# Mutating a nanobody against an HTH-like domain-containing protein

The starting design is a 121-residue nanobody modelled against an HTH-like domain-containing protein from Eubacteriales.

Target: MTDMELAEILRSMYENARRNEAVCQVNLFGILYAKELQSSGCTIKHIVELSGIQSGYVSEISKGIKLSRYVVPRGDRE

Starting design: QVQLVESGGGLVQAGGSLRLSCAASGFTSSINTMAWYRQAPGKEREWVAAINVPNDSPRYADSVKGRFTISRDNAKNTVYLQMNSLKPEDTAVYYCNVLAQGYTGRYTPYWGQGTQVTVSA

Co-folded model of the target and the binder:
């Protein structure tokens, strides 16, 4: 998965978040894509820059990556 | 099955225009993003433009702002790239890309086969 693909996913999750859940979706991006983000040659800062979202979200993605060691996102029940 | 089919490429003189189309079919999940990338010979594939499907919000690479317009036909699941004021440096294979959200909540990128655009001086 390329840096630009990751950036487009991040932008999509951010823009399409439910009301008041944009930051939650940024954190969830870090959880869902931790493996890709850690194995890429690109920094989180670069991914955020490419996505066009605010640079202040770098720490939320980093937090999500750390959380990925301890949590698994819910799958659909059905 | 999922298919992305690009069309509209061709040969055009500098200053000319082309309109690319990408018809998306076989998607059972919601499409979140439709985009255009391009790859010139000997270069890496680069992002050109994207449209966020839920609110039709377009974005462009700086190199194409003001010259290219991305748009979408919601009824047909088709994305377009109107390319005006074409330059020789726009010469590339143009690829359609779709991001659709899968069962686990992860996004899956899908790619078309590409359509050649050649801009002669």
């Amino acid at each position: 998965m390329t840096d630009m693909e990751l950036a487009e996913i991040l932008r999509s999750m951010y823009e399409n978040a439910r009301r008041n859940e944009a930051v939650c979706q940024v954190n969830l991006f870090g959880i869902l894509y931790a493996k890709e983000l850690q194995s890429s040659g690109c920094t989180i800062k670069h991914i955020v820059e490419l996505s066009g979202i605010q640079s202040g979200y770098v720490s939320e993605i980093s937090k999500g990556i750390k959380l990925s060691r301890y949590v698994v996102p819910r799958g659909d029940r059905e | 099955q999922v298919q992305l089919v690009e069309s509209g490429g061709g040969l055009v003189q500098a200053g000319g225009s082309l309109r690319l189309s990408c018809a998306a079919s076989g998607f059972t999940s919601s499409i979140n993003t439709m985009a255009w990338y391009r790859q010139a010979p000997g270069k890496e594939r680069e992002w050109v433009a994207a449209i966020n499907v839920p609110n039709d919000s377009p974005r462009y690479a700086d190199s194409v702002k003001g010259r290219f317009t991305i748009s979408r036909d919601n009824a047909k699941n088709t994305v377009y790239l109107q390319m005006n004021s074409l330059k020789p440096e726009d010469t590339a294979v143009y690829y359609c890309n779709v991001l659709a959200q899968g069962y686990t909540g992860r996004y899956t990128p899908y790619w078309g086969q590409g359509t050649q655009v050649t801009v002669s001086a």

All structures and outcomes here are computed, and none has been measured experimentally. Numbering is sequential along each chain and follows no antibody scheme. Residues belong to the nanobody unless labelled as the target's.

The nanobody lies along a target helix. Framework residues Tyr37, Trp47 and Trp111 cover target Met4, Glu5 and Glu8, while CDR2 meets target Glu8, Arg11, Glu15 and Asn16. CDR3 crosses target Ile9 and Met13 and reaches Leu32 and Tyr33 on another target helix. Each mutant is made from, and compared with, the best design so far, called the parent sequence.

## 1. T104D

Thr104 in CDR3 has no consistent partner on the target. The predicted effect of T104D is neutral for binding. Asp104 only grazes target Leu32, Arg74 and Gly75, probably too loosely for its charge to matter. The mutation is not kept.

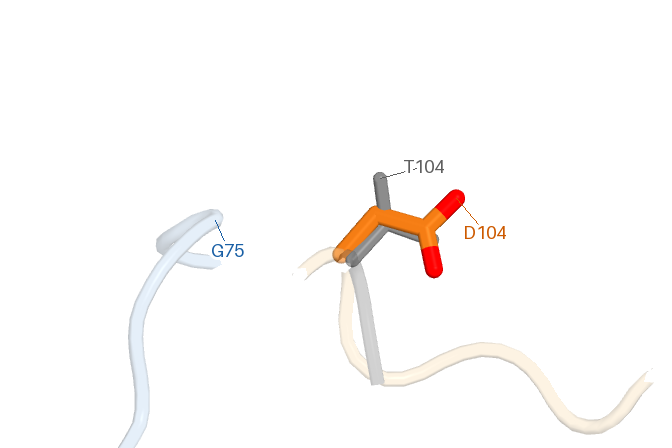
T104D beside target Gly75, with the old side chain in gray, the new one in orange and the target in blue. Only one of the repeated predictions is pictured each time, with dashes for its possible hydrogen bonds; the text counts only contacts that most of the models share.

## 2. R59Q and Y107T

Arg59 in CDR2 forms a salt bridge with target Glu8 and lies against the like-charged target Arg11. Tyr107 in CDR3 covers target Ile9 and Met13, and its backbone hydrogen-bonds to target Tyr33. Prediction places R59Q with Y107T below the parent sequence, which is retained.

Gln59 hydrogen-bonds to target Glu15 instead. Thr107 keeps the backbone bond but no longer reaches target Met13. Reduced nonpolar burial is a plausible cause, although the two mutations are not separated.

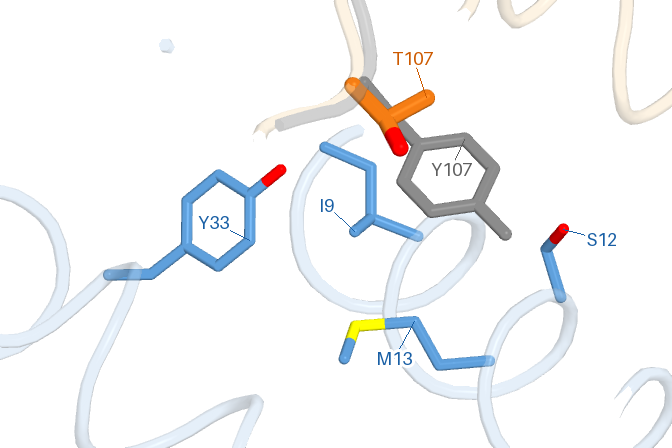
Y107T with target Ile9, Ser12, Met13 and Tyr33.

## 3. S57R and R59E

S57R replaces a CDR2 serine that brushes target Glu15, and R59E reverses the charge paired with target Glu8. The mutant is expected to bind about as well as the parent sequence and is set aside. Arg57 forms a salt bridge with target Glu15, while Glu59 gives up the old bridge and sits near that same acid. Gain and loss may cancel.

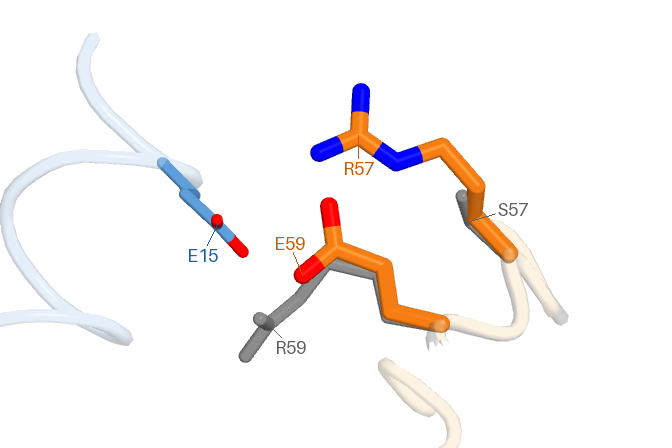
S57R and R59E near target Glu15, with the old binder laid onto the new pose.

## 4. N52T and R59W

Asn52 in CDR2 hydrogen-bonds to target Glu15 and Asn16, and Arg59 pairs with target Glu8. Introducing N52T and R59W is predicted to leave binding much the same, so neither is kept. Thr52 merely rests against target Glu15, while Trp59 spreads over target Met4, Glu8, Arg11 and Ser51. Its broad ring may compensate for the lost polar bonds.

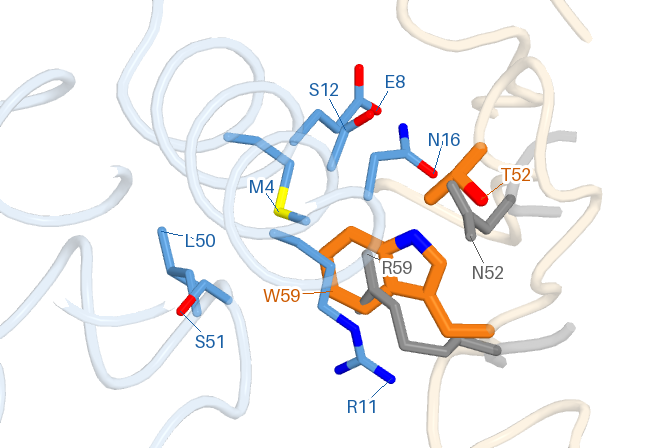
N52T and R59W among target residues including Met4, Glu8, Arg11, Asn16 and Ser51.

## 5. R106H

Arg106 in CDR3 lies on target Leu32 and Tyr33, hydrogen-bonds to that leucine's backbone and forms a salt bridge with target Glu36. The computed effect of R106H is unfavorable for binding, and the mutation is dropped. His106 preserves the packing but neither polar interaction, probably because it is too short to reach these partners or find substitutes.

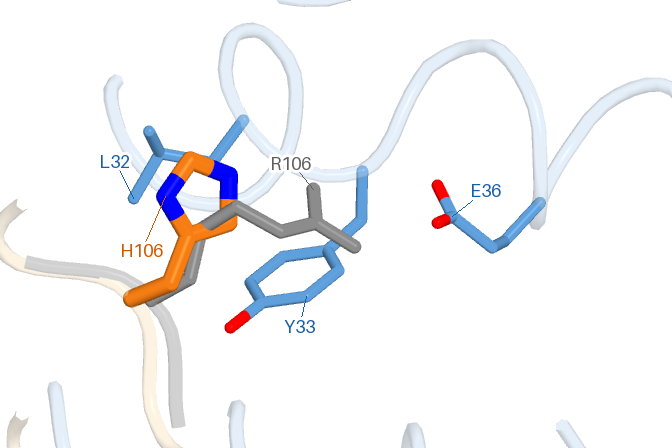
R106H with target Leu32, Tyr33 and Glu36.

## 6. S57T and Y103F

Ser57 lightly touches target Glu15, and Tyr103 in CDR3 leans on target Asp76. Modelling puts S57T with Y103F roughly level with the parent sequence, which stays. Thr57 has no stable contact, and Phe103 only skims target Gly75 and Asp76. Both side chains appear to contribute little here.

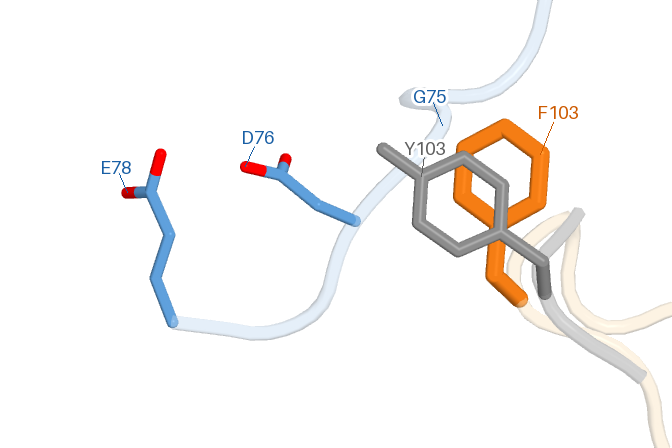
Y103F near target Gly75, Asp76 and Glu78.

## 7. R106Y and Y107F

R106Y replaces the arginine engaging target Leu32, Tyr33 and Glu36, while Y107F removes the hydroxyl from the ring over target Ile9 and Met13. This mutant is predicted to bind far more tightly and becomes the parent sequence.

Tyr106 loses the salt bridge but keeps the packing and the hydrogen bond to the target Leu32 backbone, and it adds target Pro73. Phe107 retains the old contacts and gains target Ser12, to which Asn32 in CDR1 now hydrogen-bonds. The two rings probably fit this largely nonpolar surface better, though this comparison cannot divide the credit.

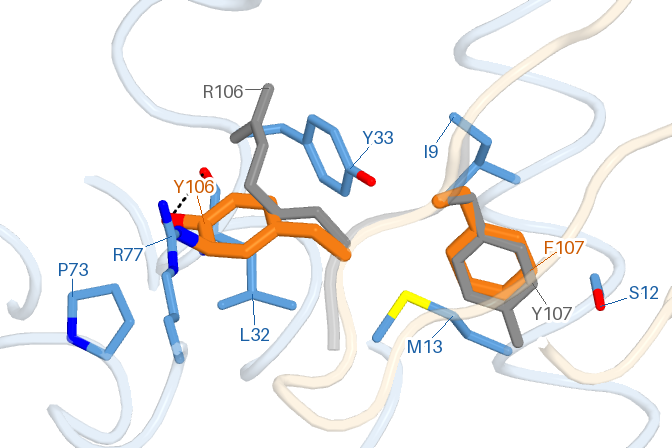
R106Y and Y107F with target residues including Ile9, Ser12, Met13, Leu32, Tyr33 and Pro73.

## 8. N52Q

Asn52 now rests on target Glu15 and hydrogen-bonds to target Asn16. Introducing N52Q is expected to lower binding, so asparagine stays. Gln52 bonds instead to target Glu8 and lies against target Arg11 and Ser12, while Leu99 loses target Glu8 and Ile9. The longer amide seems to find new partners at the expense of nearby packing.

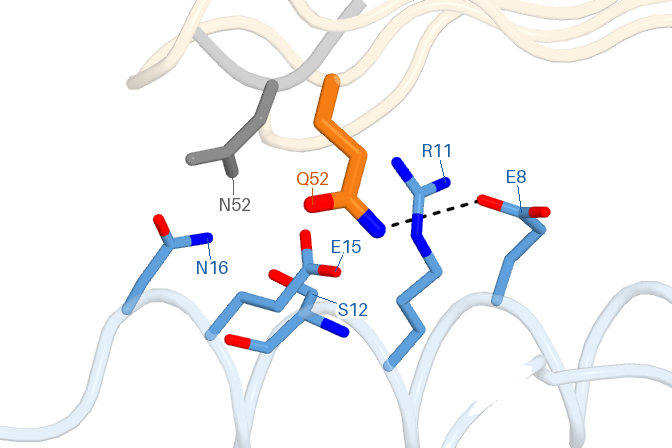
N52Q with target Glu8, Arg11, Ser12, Glu15 and Asn16.

## 9. P54L and G105K

Pro54 in CDR2 sits against target Asn16, and Gly105 in CDR3 grazes target Leu32. The predicted effect of P54L with G105K is strongly unfavorable for binding, and both are discarded.

Leu54 still meets target Asn16, and Lys105 only brushes target Leu32 and Arg74. However, Tyr106 loses its hydrogen bond, and Asn52 and Phe107 lose some packing. Proline and glycine have distinctive backbone preferences, so either replacement may distort its loop.

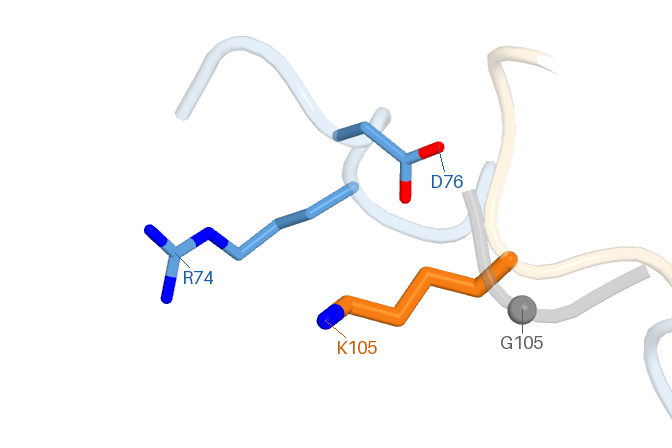
G105K near target Arg74 and Asp76.

## 10. N32L and T33S

In CDR1, Asn32 hydrogen-bonds to target Ser12, while Thr33 makes faint contact with target Glu8 and Ser12. Prediction ranks N32L with T33S below the parent sequence, which is retained. Leu32 just reaches target Ser12 and Asn16, and Ser33 skims target Glu8. Leucine's side chain cannot form the hydrogen bond, a likely cost, although T33S may contribute.

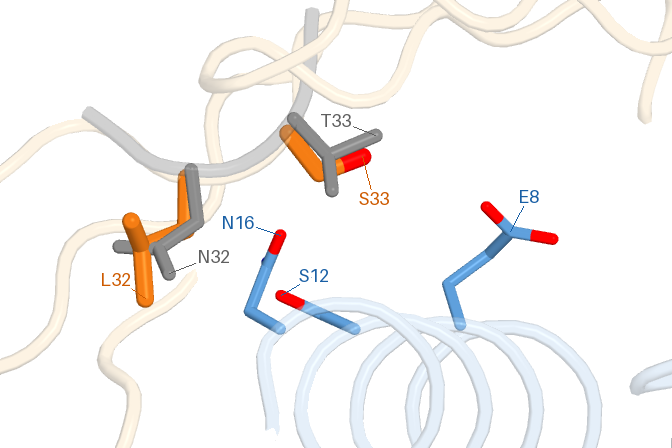
N32L and T33S with target Glu8, Ser12 and Asn16.

## 11. A50H

Ala50 in CDR2 makes only slight contact with target Glu8. The A50H mutant is expected to bind far more weakly than the parent sequence and is rejected. His50 meets target Arg11 and hydrogen-bonds to target Glu15, but Trp47 loses its packing against target Met4 and Glu8. The bulkier side chain probably crowds out contacts worth more than those it adds.

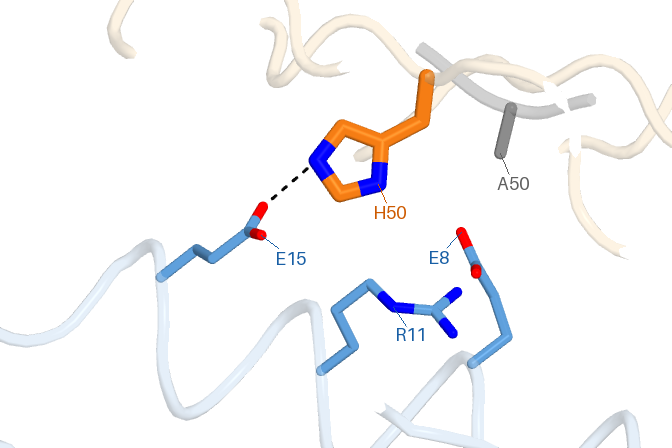
A50H with target Glu8, Arg11 and Glu15.

## 12. S57N and T104D

In the current parent sequence, Ser57 hydrogen-bonds to target Glu15 and Thr104 brushes target Arg74 and Asp76. Introducing S57N and T104D is predicted to raise binding, and both are carried forward.

Asn57 keeps the bond to target Glu15, Asn52 gains one to the same residue, and Asp104 forms a backbone-to-backbone hydrogen bond with target Gly75. T104D alone is neutral in the starting design, so the gain may depend on Asn57 or on the altered CDR3.

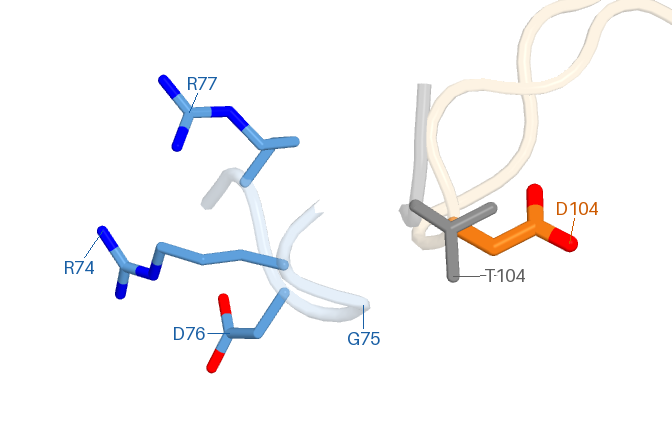
T104D beside target Arg74, Gly75, Asp76 and Arg77.

## 13. N57V and Y103H

Asn57 hydrogen-bonds to target Glu15, while Tyr103 skirts the target loop from Gly75 to Arg77. The modelled effect of N57V with Y103H is about neutral for binding, and neither is kept. Val57 only grazes target Glu15, and His103 stays loosely beside the loop. The hydrogen bond from position 57 thus appears dispensable, unless His103 offsets its loss.

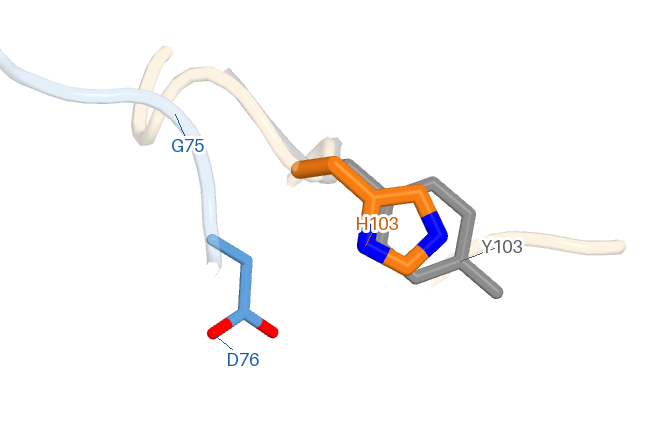
Y103H near target Gly75 and Asp76.

## 14. A50N and D104N

Ala50 lies just within reach of target Glu8, and the Asp104 backbone bonds to target Gly75. Computation places A50N with D104N below the parent sequence, which stays.

Asn50 hydrogen-bonds to target Glu8, but Trp47 loses its packing there and Asn52 loses target Glu15. Asn104 gives up the backbone bond and only brushes target Arg74. Crowding at position 50, a looser CDR3, or both could be responsible.

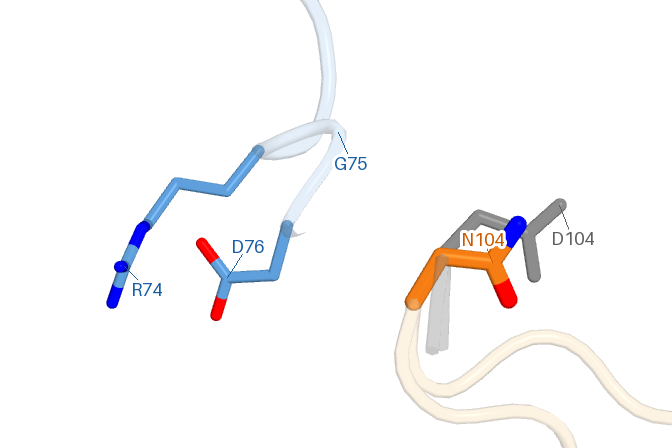
D104N with target Arg74, Gly75 and Asp76.

## 15. F107Y

Phe107 covers target Ile9, Ser12 and Met13, with a backbone bond to target Tyr33. The F107Y mutant is predicted to bind less tightly than the parent sequence, so phenylalanine remains. Tyr107 keeps all these contacts except target Ser12. This reversal isolates the hydroxyl, which is probably costly to bury against a mostly nonpolar patch, and suggests that Y107F contributes to the gain in mutant 7.

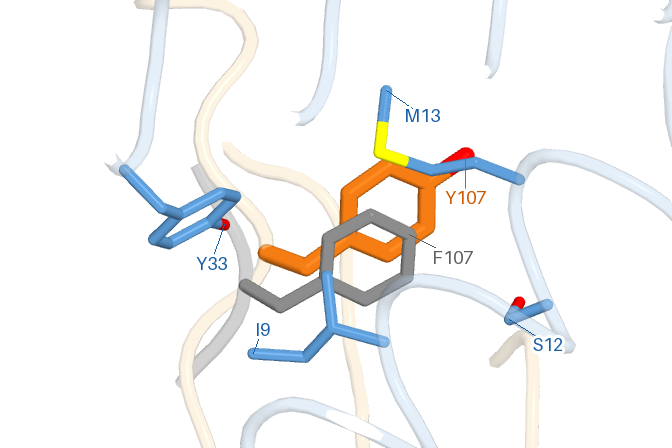
F107Y with target Ile9, Ser12, Met13 and Tyr33.

## 16. P109H

Pro109, near the end of CDR3, rests on target Glu5. Introducing P109H is expected to strengthen binding, and the mutant becomes the parent sequence. His109 hydrogen-bonds to the backbone of target Glu5 and lies against both that residue and target Ile9. Unlike proline, histidine can donate a hydrogen bond. The additions apparently outweigh the packing lost by Leu99 at target Glu8 and by Phe107 at target Ser12.

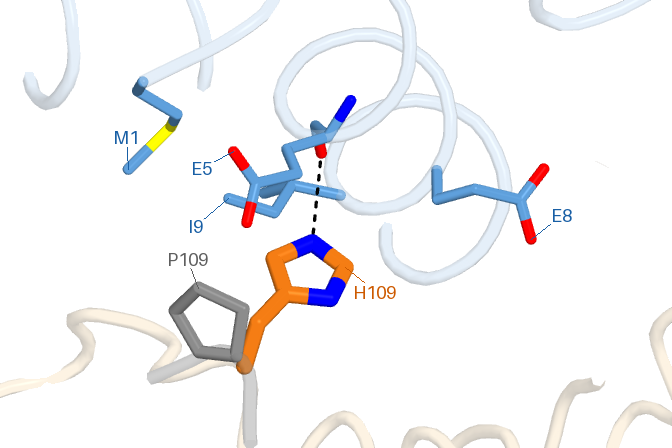
P109H with target Met1, Glu5, Glu8 and Ile9.

## 17. N57S and H109P

Asn57 bonds to target Glu15, and His109 engages target Glu5 and Ile9. N57S and H109P restore the starting residues. Their predicted effect is unfavorable for binding, and neither is kept. Ser57 scarcely reaches target Glu15, while Pro109 touches target Met1 and Glu5 without a hydrogen bond. Given mutant 16, losing His109 probably explains at least part of the decline.

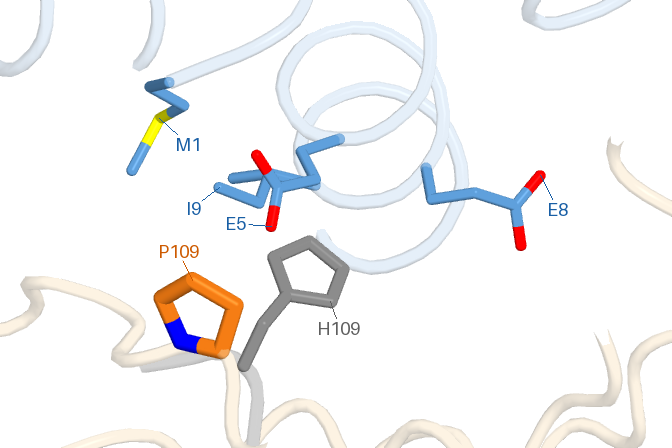
H109P with target Met1, Glu5, Glu8 and Ile9.

## 18. N32R and N52L

Asn32 hydrogen-bonds to target Ser12, and Asn52 to target Glu15 and Asn16. Modelling places N32R with N52L far below the parent sequence, and both are discarded.

The nanobody adopts a different pose. Arg32 forms salt bridges with target Glu8 and Glu15 but lies near the like-charged target Arg11, against which Leu52 rests. The two asparagines may help align the nanobody on the helix, a role the new salt bridges do not fill.

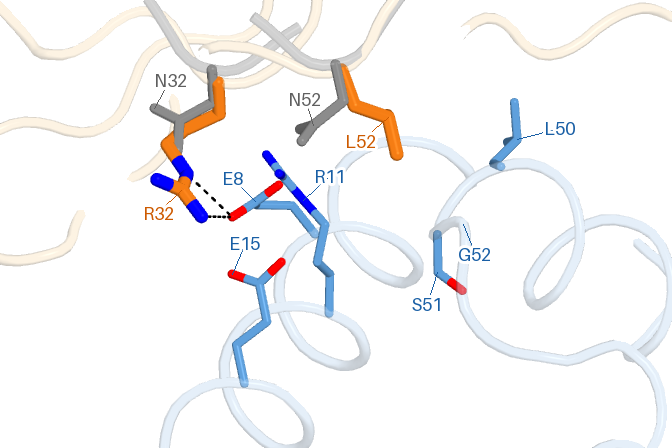
N32R and N52L near target residues including Glu8, Arg11 and Glu15, with the old binder laid onto the new pose.

## What the target wants from a binder

The best design overall is mutant 16, which carries S57N, T104D, R106Y, Y107F and P109H. It is predicted to bind far better than the starting design, and its interface is modelled with confidence.

Final design: QVQLVESGGGLVQAGGSLRLSCAASGFTSSINTMAWYRQAPGKEREWVAAINVPNDNPRYADSVKGRFTISRDNAKNTVYLQMNSLKPEDTAVYYCNVLAQGYDGYFTHYWGQGTQVTVSA

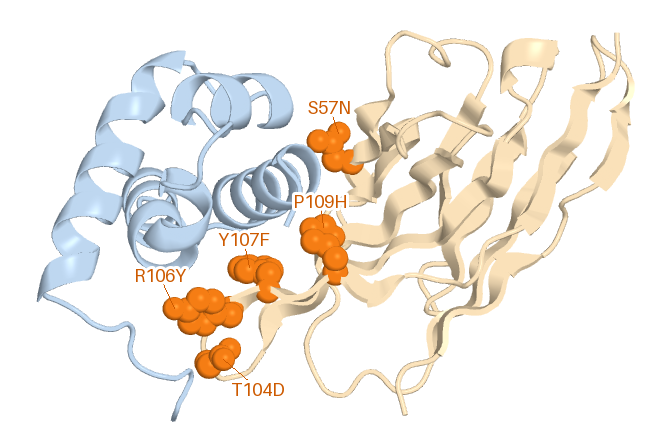
The final complex, with the target in pale blue, the binder in pale orange and side chains that differ from the start as orange spheres.

The predictions favor rings in CDR3 over the target's nonpolar surface: phenylalanine at 107 against target Ile9 and Met13, accompanied by tyrosine at 106 against target Leu32 and Tyr33. At 109 they favor histidine, which combines packing with a hydrogen bond to the target Glu5 backbone. Tyr37, Trp47, Leu99 and Trp111 also contact the target helix, though none is tested by mutation.

Along the polar stretch of target Ser12, Glu15 and Asn16, the favored design uses short amides, notably Asn32 and Asn52, supported by Asn55 and Asn57. Positions 57, 59 and 103 tolerate varied side chains in the combinations tried, and Asp104 appears in an improvement only alongside Asn57.

The predictions argue against enlarging Ala50, lengthening Asn52 to glutamine, placing histidine at 106, adding a hydroxyl at 107, or replacing Pro54 and Gly105 together. Both mutants lacking Asn32 also fare worse. A new hydrogen bond or salt bridge appears to help only when the surrounding packing and the pose largely survive.